# Antibody Fv variants against a Bacillota HIT protein

The surface covered by this antibody Fv consisted mostly of loops, with exposed hydrophobic side chains among polar and charged ones. It belonged to the cell-cycle regulation histidine triad (HIT) protein from Bacillota.

Target: MSNNDNCVFCNPENEKRQNEILSNESCIFFQMPQEILIGSGLIVPRRHRVNVFELTDKEWNDTFSLVKEVKEHLDRLHNPDGYNLQWNTNGAAGQHLFHSHLHVIPRFVDEPLVGKDLRSFLGKEDNRRKSVV

Starting Fv: VH: QVQLVQSGAEVKKPGSSVKVSCKASGGSVKDLAIHWVRQAPGQGLEYLGYINFYDDYTNYNEKFKGRVTITADKSTSTAYMELSSLRSEDTAVYYCARSNFLTQDLGPDYWGQGTMVTVSS VL: DVVMTQSPLSLPVTLGQPASISCRSSQSLLDEFGDYALYWFQQRPGQSPRRLIYKASDRFSGVPDRFSGSGSGTDFTLKISRVEAEDVGVYYCMQAVEFPPTFGQGTKLEIK

Modelled complex:
Amino acid sequence: MSNNDNCVFCNPENEKRQNEILSNESCIFFQMPQEILIGSGLIVPRRHRVNVFELTDKEWNDTFSLVKEVKEHLDRLHNPDGYNLQWNTNGAAGQHLFHSHLHVIPRFVDEPLVGKDLRSFLGKEDNRRKSVV
Amino acid sequence: QVQLVQSGAEVKKPGSSVKVSCKASGGSVKDLAIHWVRQAPGQGLEYLGYINFYDDYTNYNEKFKGRVTITADKSTSTAYMELSSLRSEDTAVYYCARSNFLTQDLGPDYWGQGTMVTVSS
Amino acid sequence: DVVMTQSPLSLPVTLGQPASISCRSSQSLLDEFGDYALYWFQQRPGQSPRRLIYKASDRFSGVPDRFSGSGSGTDFTLKISRVEAEDVGVYYCMQAVEFPPTFGQGTKLEIK
């Protein structure tokens, strides 16, 4: 029984296109069909935790263990040139689903946006805070 | 059954402000976001912004940034949209709609009845 | 902003016949979860919009099975297998892959 009956990561059967690829005791790696971010997926705790800062030490360690397995798996399937690993916490950082999920995003040298990361977009002058305290 | 009930029609002068309310009933708002969308007479739909009840995060369509303010009151299950410096082209029906932030479905599902705002001199 | 283009903008249909509405986006609507964040809404005369389809092909609660959505990438279609009198109204597609969400121009469905 999940911690939240309405949450799709607590009740993965509620999203039929979501595939469980790898897992361990505390965490699952899910993938959905993906045409742009090839091989990307999410590592989530089995328990409902709103964000990464709510993970227990066991869940944190299991996340680290699983991401290494996921990397080996994606290396074999896609041979990516790099990875982004990303949590978003709260709406200000772009969190839209409030069950903690680590994005695992393989990157390739033939991408038009190769070498671009979150800082490439957020560090622009037009993103200067309006109220600097 | 989830219902969104909006405040009544308003007639405003150019340069003034309007504040439209959207009350959610028939369920808890704790897992919801409220979206605001408008429709000028005879025209299509235009997105204004949203607020989520979890952390009160708002995001606004840049077209309206500086003129729109969206707030929420969890204790009354009510969201508000305020549009300032009104012009005649702001004459429209203003809708609220909800989504659930515990799913991978981030778009509006249930809509309020709409609030007609008329801006005339 | 992502541009959403509907066709046709006016759709006269004979009662009981099929209808099809196209929606094309200026970029892929594949979201961070691997879903196509493409929605269809119906607005009957004098009424609020009503959600018909989400995730490009999933029928929303209470929507008759004569409504179906399909498509991927940038090309999406709403189909009505047999048009009924109550289907008169304006149909909008919407994307939610990139903020702000944007709508198509609308397709006015009429019984001829």

All structures and effects on binding were computed, not measured. HC and LC mark the binder's heavy and light chains, each numbered sequentially. Every mutant was built on and compared with the reference, meaning the best design so far.

## HC p.Phe101Gln

HC Phe101, in CDR-H3, lay against target Phe98, and their backbones shared a hydrogen bond. Compared with the starting Fv, glutamine produced tighter predicted binding, and this mutant became the reference. It kept both contacts and added a hydrogen bond to the target's His96 backbone, a plausible source of the gain.

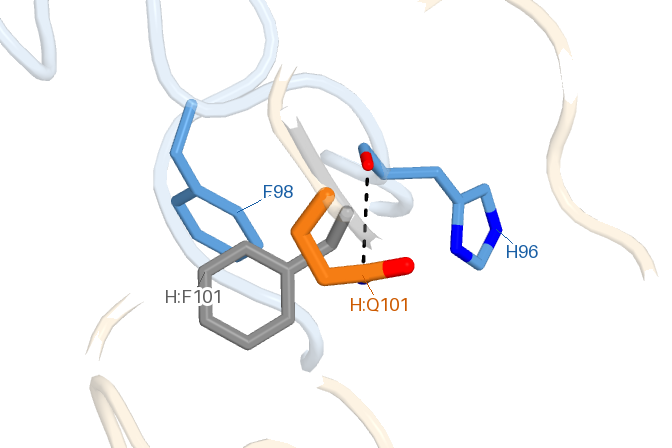
HC p.Phe101Gln, with the old side chain gray, the new one orange, and target His96 and Phe98 blue. Throughout, dashed lines are the polar contacts of just the one model drawn; a bond that most other predictions lack is treated as absent in the text.

## LC p.Lys55Arg

LC Lys55, in CDR-L2, formed a salt bridge with target Glu15. With arginine, the binder was predicted to rank alongside the reference, so lysine stayed. The bridge survived, with the new side chain near the like charge of target Arg17. Either positive residue seemed adequate.

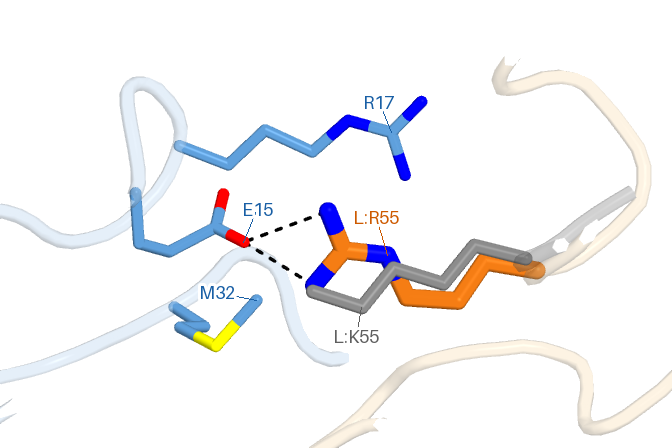
LC p.Lys55Arg beside target Glu15, Arg17 and Met32.

## HC p.Asp55Gly

HC Asp55, in CDR-H2, rested on target Asn90 and hydrogen-bonded to the target's Gly91 backbone. With glycine in place, the modelled binder underperformed the reference. Glycine made no lasting contact, and a new one between HC Leu102 and target His48 apparently could not compensate.

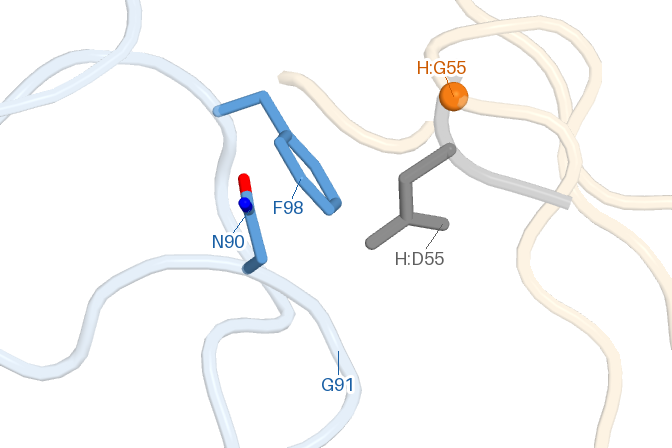
HC p.Asp55Gly near target Asn90, Gly91 and Phe98.

## HC p.Asn52Arg

HC Asn52, also in CDR-H2, only grazed target Gly91 and Phe98. Arginine produced far looser predicted binding than the reference. The complex could not be modelled reliably, so contacts offered no explanation, though a long, charged side chain may not have fitted.

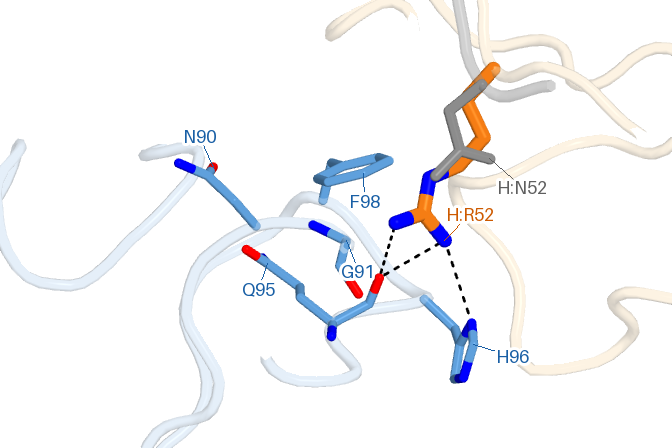
HC p.Asn52Arg with target Gly91, Gln95 and Phe98.

## HC p.Asp55His/HC p.Thr103Asp/LC p.Tyr36Phe

HC Asp55 engaged target Asn90 and Gly91, HC Thr103 in CDR-H3 touched target Val8, and LC Tyr36 in CDR-L1 hydrogen-bonded to target Glu35. With all three changed, the binder ranked far below the reference in the prediction, and its placement was uncertain. Lost hydrogen bonds or a charge beside valine could have hurt, but no single change could be blamed.

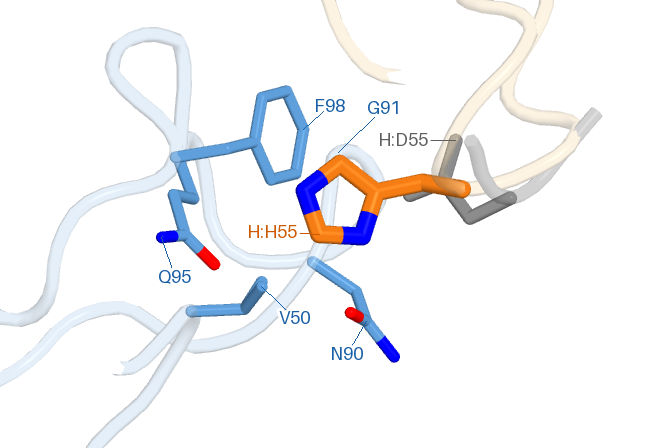
HC p.Asp55His, overlaid on the earlier design's pose, near target Asn90, Gly91 and Phe98.

## HC p.Asp31Phe

HC Asp31, in CDR-H1, made only glancing contact with target Asn4. With phenylalanine in place, the binder was predicted to outbind the reference, and the change was kept. The ring settled against target Val50 and Phe98, probably burying hydrophobic surface that a carboxylate suited poorly.

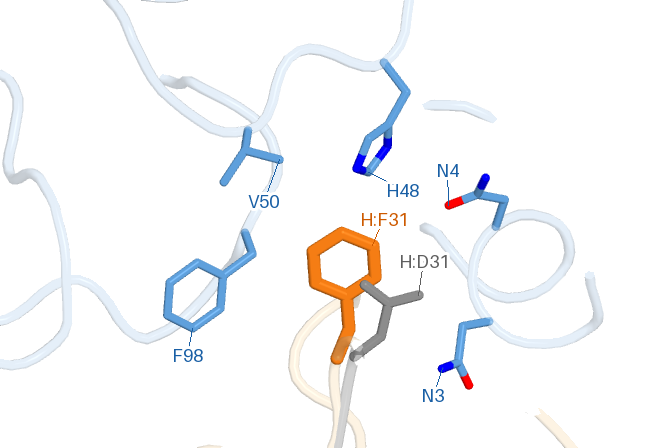
HC p.Asp31Phe with target Asn4, Val50 and Phe98.

## HC p.Gln104Asn

HC Gln104, in CDR-H3, touched target Val8 and hydrogen-bonded to target Gln18. Asparagine gave computed binding roughly equivalent to the reference and was not adopted. The shorter amide lost both contacts and merely brushed target Met32 and Leu97, suggesting that the original pair contributed little.

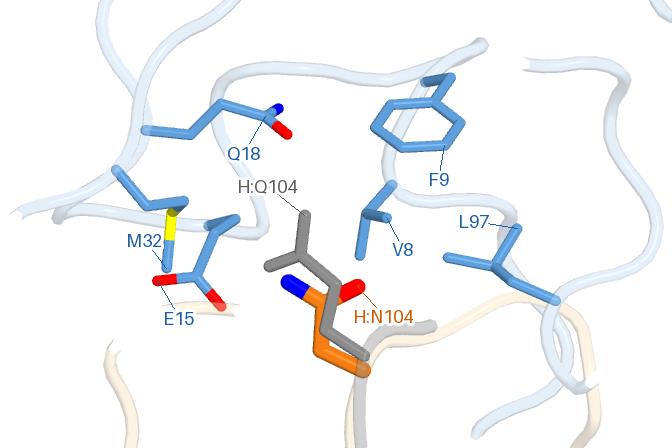
HC p.Gln104Asn among target Val8, Gln18, Met32 and Leu97.

## HC p.Phe31Met/HC p.Leu32His/HC p.Leu102Asp

HC Phe31 covered target Val50 and Phe98, while HC Leu32 had no stable target partner. HC Leu102, in CDR-H3, nestled against target Asn3, Cys7 and Phe98 and made a backbone hydrogen bond with target Val8. This mutant was predicted to rank far below the reference.

Neither HC Met31 nor HC His32 held onto the target. HC Asp102 kept the backbone bond, hydrogen-bonded to target Asn4 and touched target Asn6 and Cys7. Losing hydrophobic cover on target Phe98 probably outweighed polar gains here and elsewhere, although the changes were not separated.

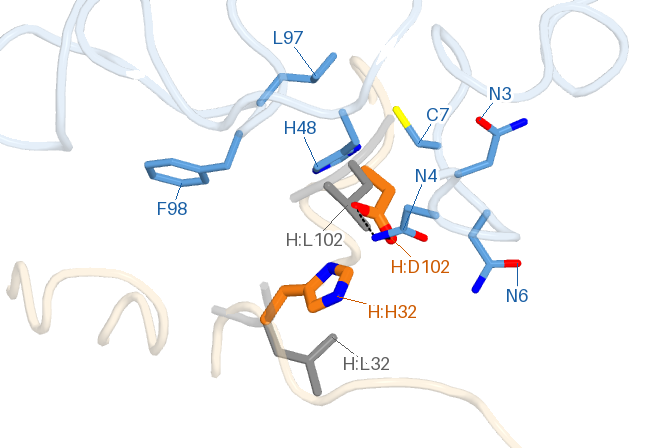
HC p.Leu32His/HC p.Leu102Asp near target Asn4, Cys7 and Phe98.

## HC p.Thr58Ala/LC p.Asp35Asn/LC p.Pro101Tyr

LC Asp35, in CDR-L1, formed a salt bridge with target Arg17. HC Thr58 in CDR-H2 and LC Pro101 in CDR-L3 had no persistent target contacts. With these changes in place, the modelled binder outbound the reference, and all three were carried forward.

LC Asn35 only skimmed target Glu15, Arg17 and Met32, and the other two still made no steady contact. However, LC Asp58 now paired with target Arg17, and HC Asn52 leaned on target Phe98. The benefit may have been indirect and could not be assigned to one change.

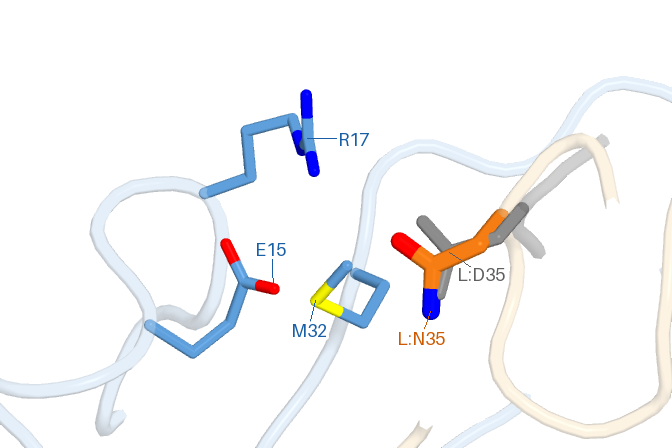
LC p.Asp35Asn beside target Glu15, Arg17 and Met32.

## HC p.Tyr54Met/LC p.Phe33His/LC p.Ser57Gly

HC Tyr54 in CDR-H2 covered target Val50 and Phe98, LC Phe33 in CDR-L1 met target Leu42 and Leu97, and LC Ser57 in CDR-L2 lacked a regular target partner. Together, the changes produced predicted binding comparable to the reference and were not kept.

HC Met54 preserved the packing, whereas LC His33 lay loosely by target Met32, Pro33 and Gln34. Hydrogen bonds to target Gln18 and Glu35 gave way to others with target Gln34 and Arg17, so gains and losses may have cancelled.

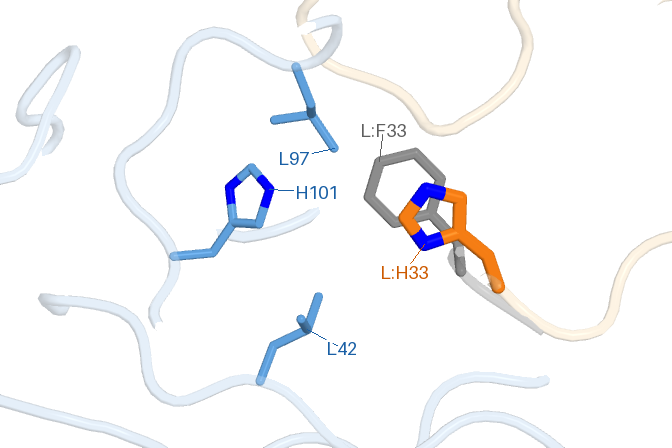
LC p.Phe33His with target Leu42, Leu97 and His101.

## HC p.Asn52His

HC Asn52 now rested against target Phe98. With histidine, the binder was expected to rank alongside the reference, so asparagine remained. Histidine kept that contact, and HC Gln101 regained its bond to the target's His96 backbone. The site seemed to accept a compact ring more readily than arginine.

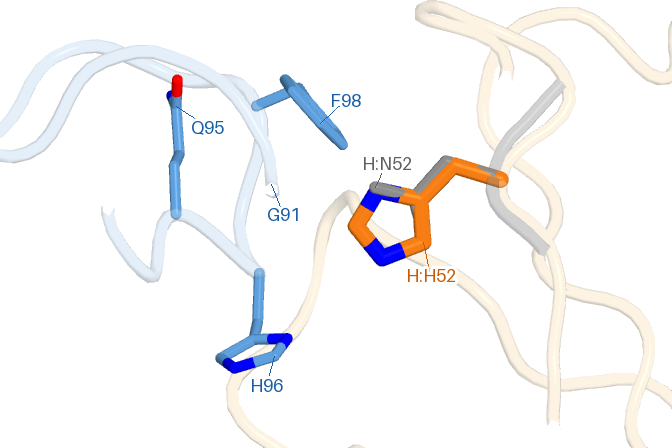
HC p.Asn52His near target Gly91, His96 and Phe98.

## HC p.Leu102Gly

In this reference, HC Leu102 contacted target Asn4, Asn6, Cys7 and Phe98, with its backbone bonded to target Val8. With glycine in place, the binder was predicted to underperform the reference. Only the backbone bond survived, and HC Asn52 also lost its contact with target Phe98, suggesting that leucine's packing mattered.

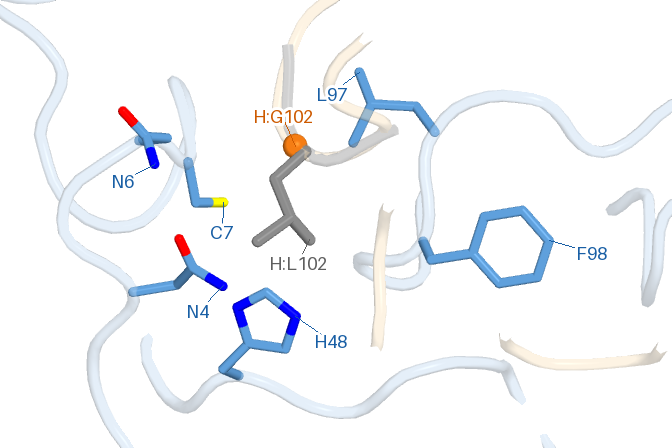
HC p.Leu102Gly among target Asn4, Asn6, Cys7 and Phe98.

## HC p.Leu102Asn

The same leucine spanned the target's N-terminal loop and Phe98. Replacing it with asparagine produced looser computed binding than the reference. The amide touched target Asn4 and Cys7 and hydrogen-bonded to target His48, and the backbone bond held. Its own contact with target Phe98 was gone, however, so similar size apparently could not replace hydrophobic character.

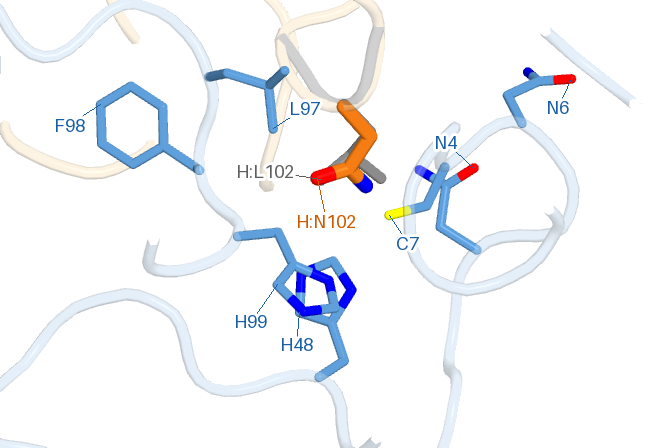
HC p.Leu102Asn with target Asn4, Cys7, His48 and Phe98.

## HC p.Asp55Tyr

HC Asp55 still touched target Asn90 and bonded to the target's Gly91 backbone. With tyrosine, the binder was predicted to rank far below the reference. Yet tyrosine hydrogen-bonded to target Asn51, Asn90 and Gln95 and pressed against target Asn90 and Phe98. The Gly91 bond was lost, as with glycine, and HC Phe31 left target His48. Those losses may have mattered, but the contacts did not explain so large a drop.

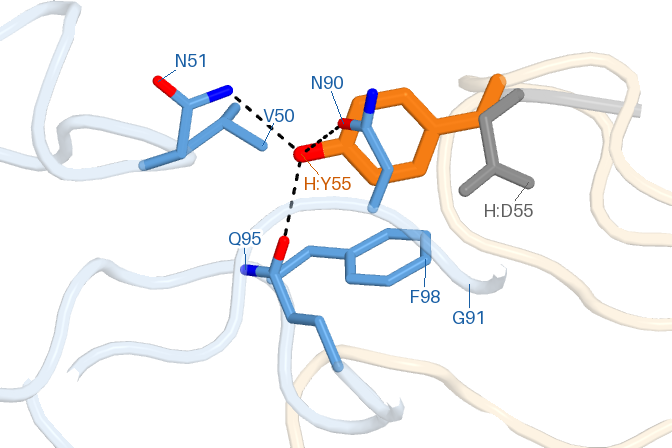
HC p.Asp55Tyr among target Asn51, Asn90, Gly91 and Gln95.

## The best design and what the predictions favored

The best design carried HC p.Asp31Phe/HC p.Thr58Ala/HC p.Phe101Gln/LC p.Asp35Asn/LC p.Pro101Tyr. Its interface was confidently modelled, and its predicted binding was far better than that of the starting Fv.

Final Fv: VH: QVQLVQSGAEVKKPGSSVKVSCKASGGSVKFLAIHWVRQAPGQGLEYLGYINFYDDYANYNEKFKGRVTITADKSTSTAYMELSSLRSEDTAVYYCARSNQLTQDLGPDYWGQGTMVTVSS VL: DVVMTQSPLSLPVTLGQPASISCRSSQSLLDEFGNYALYWFQQRPGQSPRRLIYKASDRFSGVPDRFSGSGSGTDFTLKISRVEAEDVGVYYCMQAVEFPYTFGQGTKLEIK

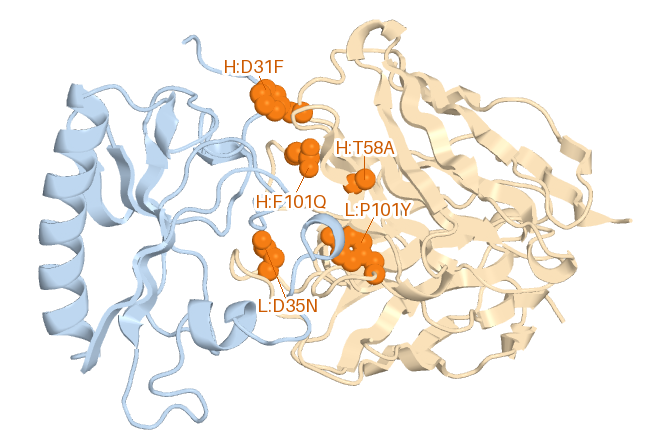
The final complex, with the target pale blue, the binder pale orange and the changed side chains as orange spheres.

The predictions favored hydrophobic cover around target Phe98 and Val50: phenylalanine at HC 31, leucine at HC 102 and tyrosine at HC 54, where methionine packed similarly. CDR-H3 bonded backbone to backbone with target Val8 and Phe98. Glutamine was preferred to phenylalanine at HC 101, although its extra hydrogen bond came and went and was absent from the final model.

Beside target Asn90 and Gly91, the predictions favored aspartate at HC 55 and asparagine or histidine at HC 52. Target Glu15 accepted lysine or arginine at LC 55, target Arg17 paired with LC Asp58, and HC 104 tolerated either amide. The changes to avoid were arginine at HC 52, glycine or a bulky ring at HC 55, and glycine or a polar side chain at HC 102, even where they offered new hydrogen bonds.